Editing a minibinder against an Accumulibacter phasin domain protein

The target was a phasin domain-containing protein from Candidatus Accumulibacter. The site was mostly helical and joined two stretches of the chain, one at the N terminus and one much later, into a hydrophobic surface bordered by arginines.

Target sequence: MNREELRDQLLAPVLQWTRLGRQTSRLMTASTAVISYRSRRLLRAGALTRRADWAEAAQMAREKVEVPLESATAMAAAMLPVMQQFWTHAGQSMLACTSDSLSLACSRNSEQFRERQAELGTTLINVTVGWFRLLGSVADVASQGVAPVLRQVQANAARLEKR

Starting binder, 81 residues: SVQFPKEGIAELLLILHQLRTGNDDETAKLAEALDEYLAKAAKDPGNPEKNAEAFIDVFVDAVFDGDTADEIIEKLEKLMQ

Predicted structure:
Amino acid sequence: MNREELRDQLLAPVLQWTRLGRQTSRLMTASTAVISYRSRRLLRAGALTRRADWAEAAQMAREKVEVPLESATAMAAAMLPVMQQFWTHAGQSMLACTSDSLSLACSRNSEQFRERQAELGTTLINVTVGWFRLLGSVADVASQGVAPVLRQVQANAARLEKR
Amino acid sequence: SVQFPKEGIAELLLILHQLRTGNDDETAKLAEALDEYLAKAAKDPGNPEKNAEAFIDVFVDAVFDGDTADEIIEKLEKLMQ
Repeated sequence: MNREELRDQLLAPVLQWTRLGRQTSRLMTASTAVISYRSRRLLRAGALTRRADWAEAAQMAREKVEVPLESATAMAAAMLPVMQQFWTHAGQSMLACTSDSLSLACSRNSEQFRERQAELGTTLINVTVGWFRLLGSVADVASQGVAPVLRQVQANAARLEKR
Repeated sequence: SVQFPKEGIAELLLILHQLRTGNDDETAKLAEALDEYLAKAAKDPGNPEKNAEAFIDVFVDAVFDGDTADEIIEKLEKLMQ
């Protein structure tokens, strides 16, 4: 992987998550329920989503937000391919890292050790790019579920401000 | 907060730096500088897209140019200004 490819592969999903963060922030600003004790817990759930707590965040969204059933169903259906990508990538990543680590441990001299160290570094970069691609897929699913709610909340807030 | 992808890149940079140098003290120094950058970016995000691009460029340059911890820290300090 060259310099430009690595930059582009990392930047795209980072920008997707940045945009999702802005959408989530706008939703919190437009909603009058954000200030309640339960709204503060939703903000904590948003912060926890970085630690692979997506299952808990999805459950909270299903229980606490008046989201149309169609939005919840669409998010669930879109998550199935993402779950398959997760397990496939996790398995491939474990195999690649284990293979490179064993190869490194079996090095017979300093030159071979450094070469296999560089191979492990390349494998870690490729593994990370794959995880970032998966994060982009998750961000896309989340955006599909948030966008209709955000439009409805923003429209309602705009009407209230004009009164 | 939207720092999660930057945190992943920072962790990778530390791992790669440790693999390359084997120097725990230098890697710890770099870790402290990365934590400081991430904290400042969270408090004063400015233009989040421009800041993300600049941080990724620091990472990519460190990987391809083999930057020392001091060189990476200097670039991070410039981003915080």

Binder helix 1 lay mainly along the later stretch, from target Q117 to L135, while helix 3 followed the earlier one, from target N2 to R22. All structures and outcomes here were computed, and none was measured. Each design was made from, and compared with, the best one so far, called the parent sequence.

1. Following Q to H at position 3, L to E at position 16 and D to L at position 61, the binder was predicted to bind more weakly. In the parent sequence, L16 rested against target G121 and I125, D61 paired with target R3, and Q3 had no steady partner. The variant could not be placed reliably, but a carboxylate on a nonpolar patch and a lost salt bridge were both plausible costs.

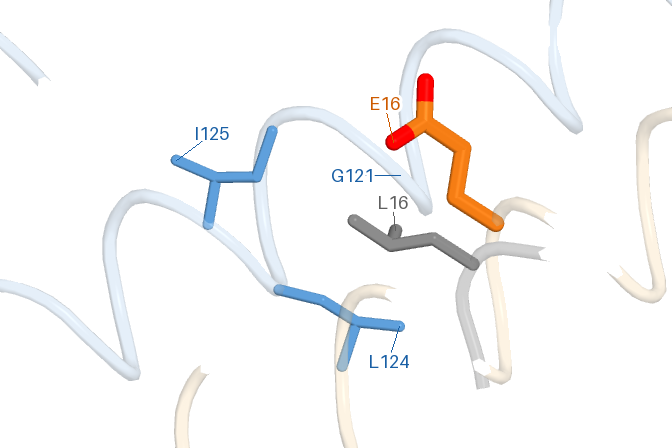
L to E at position 16, overlaid on the parent pose near target G121, L124 and I125, with the old side chain gray, the new one orange and target residues blue. The close-ups each come from a single predicted structure, whose polar contacts are dashed; the text goes by what most predictions agree on, which may be fewer bonds.

2. Carrying E to K at position 32 and V to Q at position 63, the design was probably a weaker binder than the parent sequence, as modelled. Binder E32, on helix 2, had made no lasting target contact, and V63 had only grazed target I125. With no dependable pose for the variant, these sparse contacts did not explain the loss.

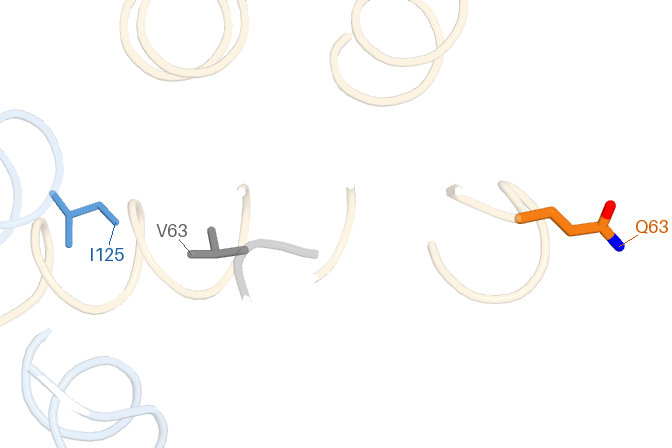
V to Q at position 63, overlaid on the parent pose beside target I125.

3. With S to P at position 1, I to L at position 56 and F to H at position 64, the binder was impaired in predicted binding. S1 had been free of the target, but I56 had nestled among target R7, L10, L11 and V14, and F64 had covered target N2, R3 and L6. The new pose was uncertain; altered branching at 56 or a more polar ring at 64 may have spoiled the fit.

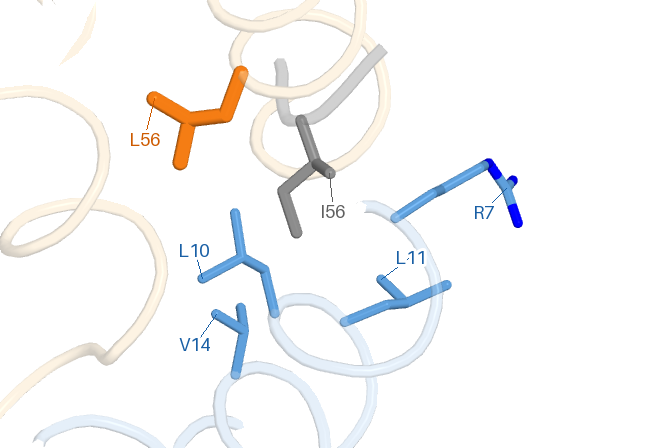
I to L at position 56, overlaid on the parent pose among target R7, L10, L11 and V14.

4. The next design had S to D at position 1, F to T at position 64 and D to E at position 65; computed affinity decreased. No reliable placement emerged. Threonine could probably cover little of the surface that F64 had occupied at the target's N terminus, and glutamate, though still acidic, might have shifted the salt bridge from position 65 to target R3.

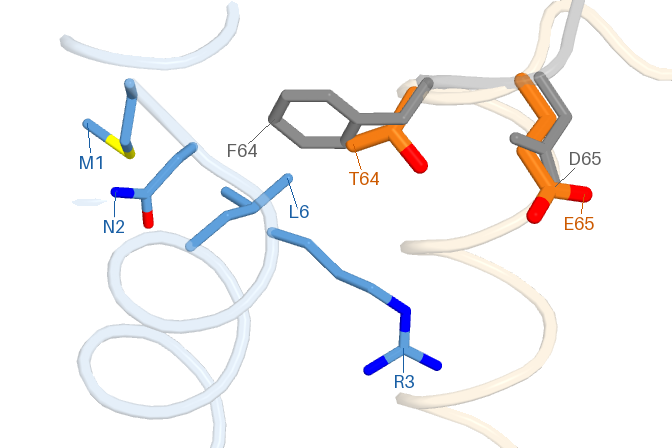
F to T at position 64 and D to E at position 65, with target M1, N2, R3 and L6.

5. The verdict on P to F at position 5 and I to L at position 9 was greatly improved predicted binding. Where proline had met target V14 and F132, F5 also reached P13, W17 and L135, apparently filling a hydrophobic patch spanning both target stretches. L9 kept target F132 and added L10, while binder I56 lost target V14. The edits were not separated, and both entered the parent sequence.

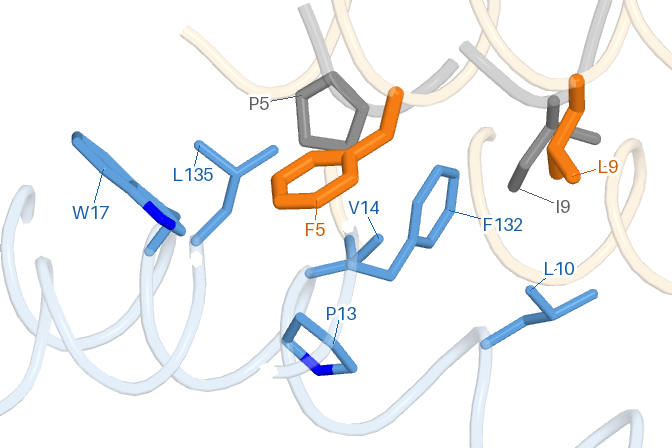
P to F at position 5 and I to L at position 9, with target L10, P13, V14, W17, F132 and L135.

6. For F to H at position 5 and E to Q at position 53, binding was expected to fall. The smaller, more polar H5 kept most of the phenylalanine's neighbours but lost target L135. E53 had lain against target R7 and L11 and formed a salt bridge with the arginine, whereas neutral Q53 merely brushed L11. Either loss could have mattered.

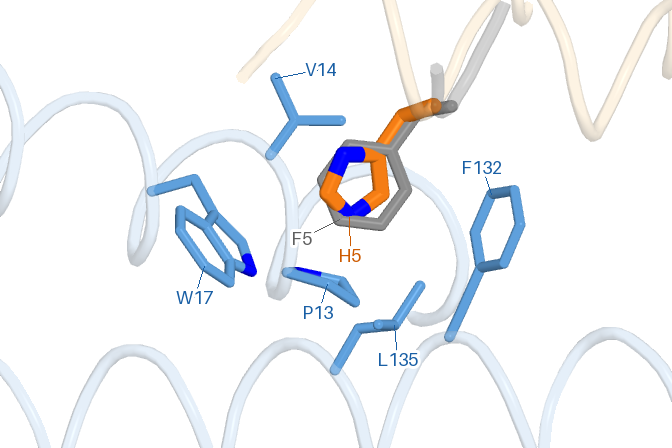
F to H at position 5, with target P13, V14, W17, F132 and L135.

7. Following L to A at position 13, L to V at position 16 and D to N at position 57, the binder was predicted to bind much more weakly. The shorter V16 lost target G121 and scarcely reached I125. N57 held target R7 by a hydrogen bond in place of a salt bridge, and binder E53 lost its packing against that arginine. Position 13 had no steady target contact either way, though alanine might have loosened the binder's own fold.

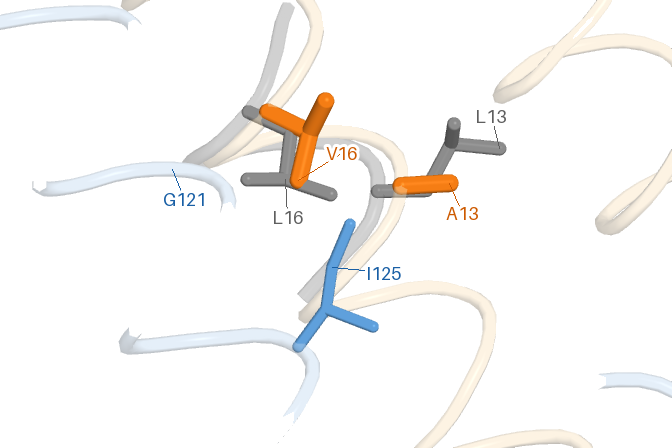
L to V at position 16 and L to A at position 13, with target G121 and I125.

8. Carrying L to M at position 9 and F to M at position 59, the design was modelled as a probably weaker binder than the parent sequence. Both positions still met target L10, and position 9 still met target F132, so the contacts gave no explanation. Flexible methionines may simply have fitted the same space less snugly.

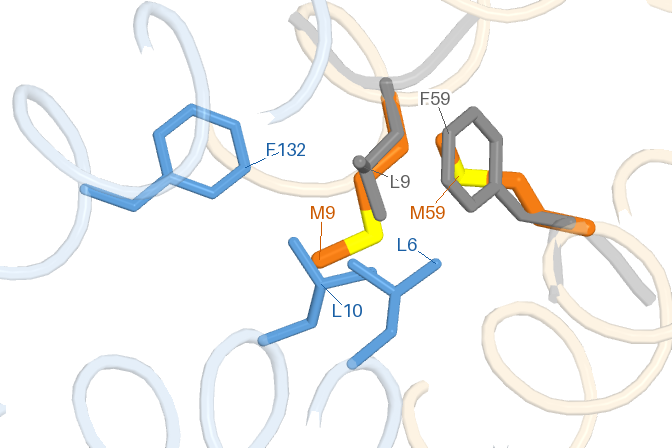
L to M at position 9 and F to M at position 59, with target L6, L10 and F132.

9. With V to I at position 2, I to V at position 15 and F to L at position 64, the binder was severely impaired in predicted binding. V2 had touched target V14, I15 had skimmed target L124, and F64 had lain across target N2, R3 and L6. Although all the edits were conservative, no trustworthy pose remained. Losing the broad ring at 64 was a reasonable, unproven suspect.

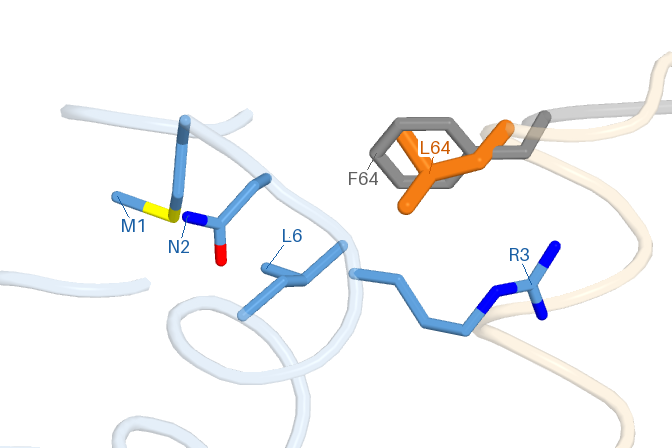
F to L at position 64, with target M1, N2, R3 and L6.

10. This design had F to N at position 5 and L to S at position 12; computed affinity decreased sharply. F5 had occupied the patch around target W17 and F132, and L12 had leaned on target L124, I125 and T128. The variant had no convincing placement, presumably because small polar side chains stripped helix 1 of much of its hydrophobic face.

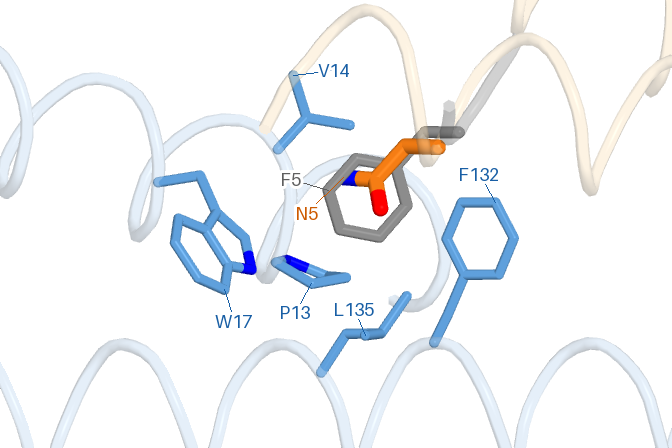
F to N at position 5, with target P13, V14, W17, F132 and L135.

11. The verdict on D to N at position 57, D to P at position 67 and T to S at position 68 was improved predicted binding. N57 traded packing and a salt bridge with target R7 for a hydrogen bond, while loop positions 67 and 68 remained without steady target contacts. Elsewhere, binder E49 gained a hydrogen bond to target T18, and binder V63 settled against target I125. No single edit could be credited, but the result suggested that the leucine edits, more than N57, had hurt design 7. All three edits joined the parent sequence.

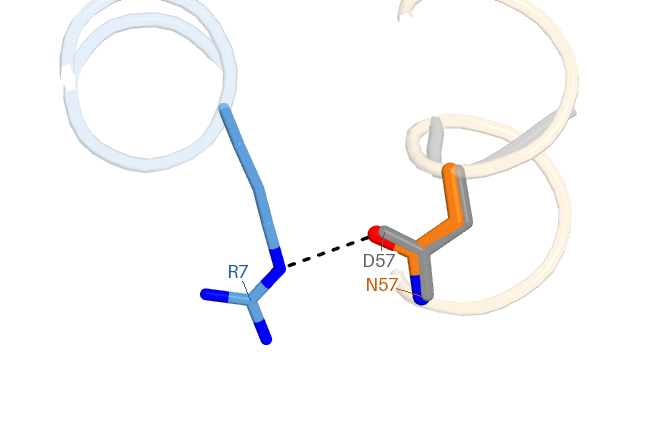
D to N at position 57, with target R7.

12. For F to P at position 5, H to F at position 17 and P to D at position 45, binding was expected to fall steeply. Proline retained target F132 and L135 but gave up P13, V14 and W17. Binder V2 and F4 switched partners, and E49 lost its hydrogen bond to target T18. Since binder positions 17 and 45 engaged the target neither before nor after, the missing ring was the likeliest cause.

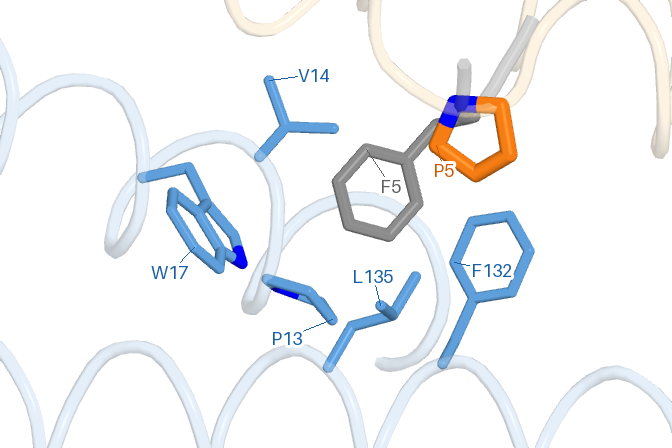
F to P at position 5, with target P13, V14, W17, F132 and L135.

13. Following L to I at position 14 and A to S at position 33, the binder was predicted to bind about as strongly as before. These positions, on binder helices 1 and 2, made no consistent target contact in either form, which fitted the neutral result. Neither edit was kept.

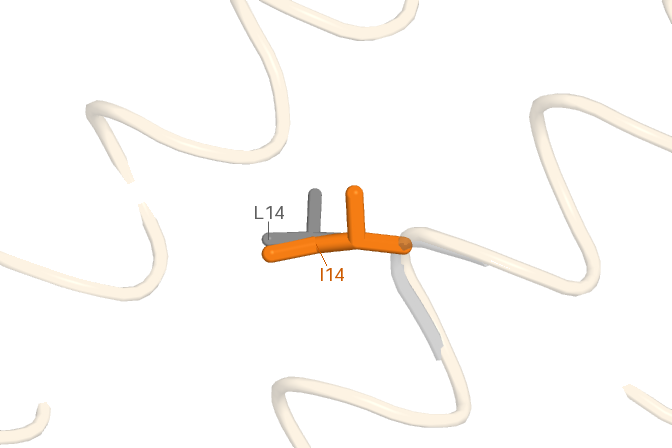
L to I at position 14, with no target residue near enough to draw.

14. Carrying L to M at position 12, L to K at position 19 and D to F at position 65, the design was probably a far weaker binder than the parent sequence, as computed. M12 kept target T128 but lost L124 and I125, and F65 lay against target R3 without the former salt bridge. K19 preserved both the contact with target L120 and the backbone hydrogen bond to target Q117. Binder L9 lost target L10, and binder L16 lost target G121 and I125, suggesting that helix 1 sat less closely.

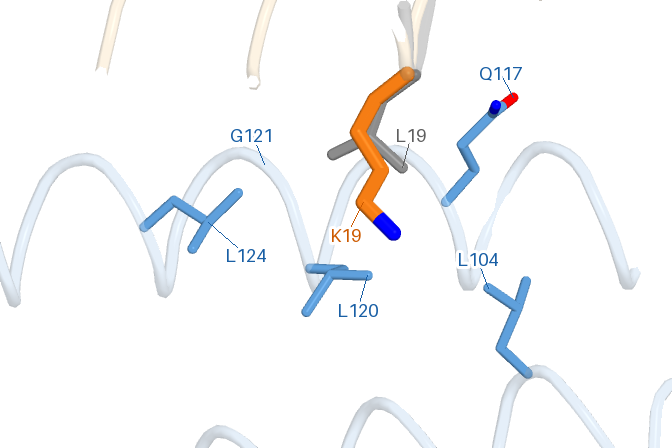
L to K at position 19, with target L104, Q117, L120, G121 and L124.

15. The design had F to I at position 5 and L to E at position 12; predicted affinity decreased. I5 held target V14, W17 and F132 but missed P13 and L135. E12 hydrogen-bonded to target T128 while losing L124 and I125. Binder I15, A52 and F59 gained contacts as V2, L9 and L16 each lost one, a rearrangement that apparently failed to replace the original hydrophobic fit.

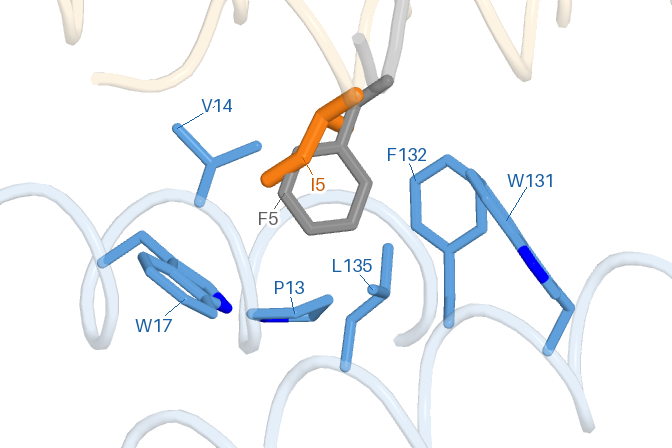
F to I at position 5, with target P13, V14, W17, W131, F132 and L135.

16. The verdict on L to T at position 9, D to H at position 61 and F to Q at position 64 was greatly reduced predicted binding. L9 had bridged target L10 and F132, D61 had paired with target R3, and F64 had covered target N2, R3 and L6. The variant's placement was unreliable, but the edits plausibly weakened both contacting helices at once.

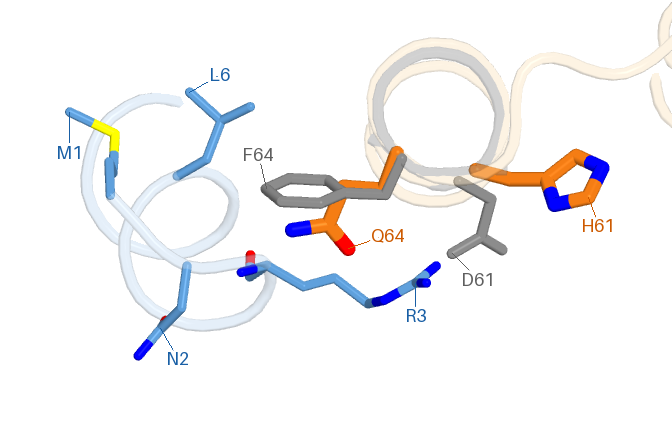
F to Q at position 64 and D to H at position 61, overlaid on the parent pose near target M1, N2, R3 and L6.

17. For F to H at position 5 and E to Q at position 49, binding was expected to fall. H5 kept target V14, W17 and F132 but lost P13 and L135. Q49 retained only target L15, giving up the salt bridge to target R22 and both packing and a hydrogen bond at target T18. As in design 6, the cost of histidine could not be separated from that of neutralising a glutamate.

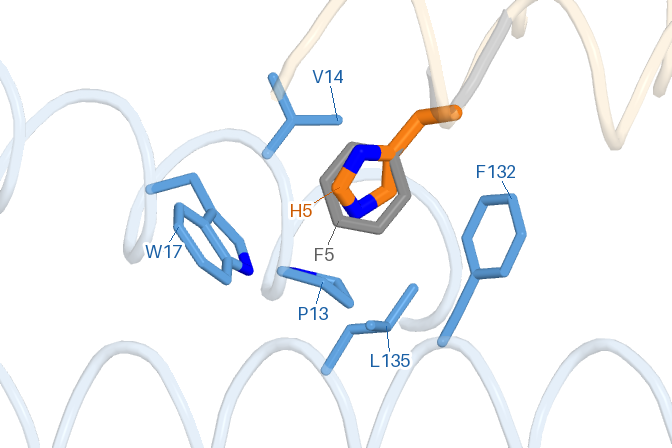
F to H at position 5, with target P13, V14, W17, F132 and L135.

The best overall was design 11, with a confidently modelled interface and far better predicted binding than the start. It carried F5 and L9 from design 5, together with N57, P67 and S68.

Final sequence: SVQFFKEGLAELLLILHQLRTGNDDETAKLAEALDEYLAKAAKDPGNPEKNAEAFINVFVDAVFDGPSADEIIEKLEKLMQ

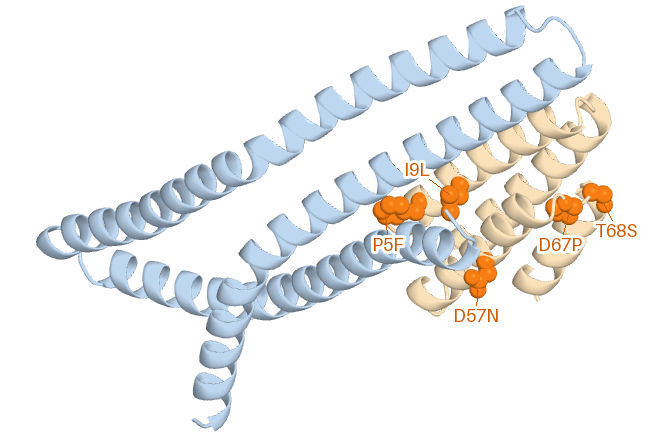
The whole final complex, with the target pale blue, the binder pale orange and side chains that differ from the start as orange spheres.

For this target, the predictions favored a continuous hydrophobic face on binder helix 1, although edits always came in groups, so each preference is an inference. The best supported was phenylalanine at position 5, spanning target P13, V14, W17, F132 and L135; designs with proline, histidine, isoleucine or asparagine there did worse. Leucines at 9, 12 and 16 extended that face across target L10, F132, T128, I125, L124 and G121. Shorter, polar or more flexible replacements at these positions appeared only in designs predicted to be weaker.

On helix 3, the predictions favored keeping I56, F59 and the aromatic F64, which with the unedited V60 covered the target's N-terminal stretch. They also favored acidic residues at 49, 53, 61 and 65, facing target R22, R7 and R3, while position 57 accepted a neutral hydrogen-bonding amide. The changes to avoid were shrinking the hydrophobic anchors or making them polar, replacing the phenyl rings at 5 and 64, and removing those flanking acids.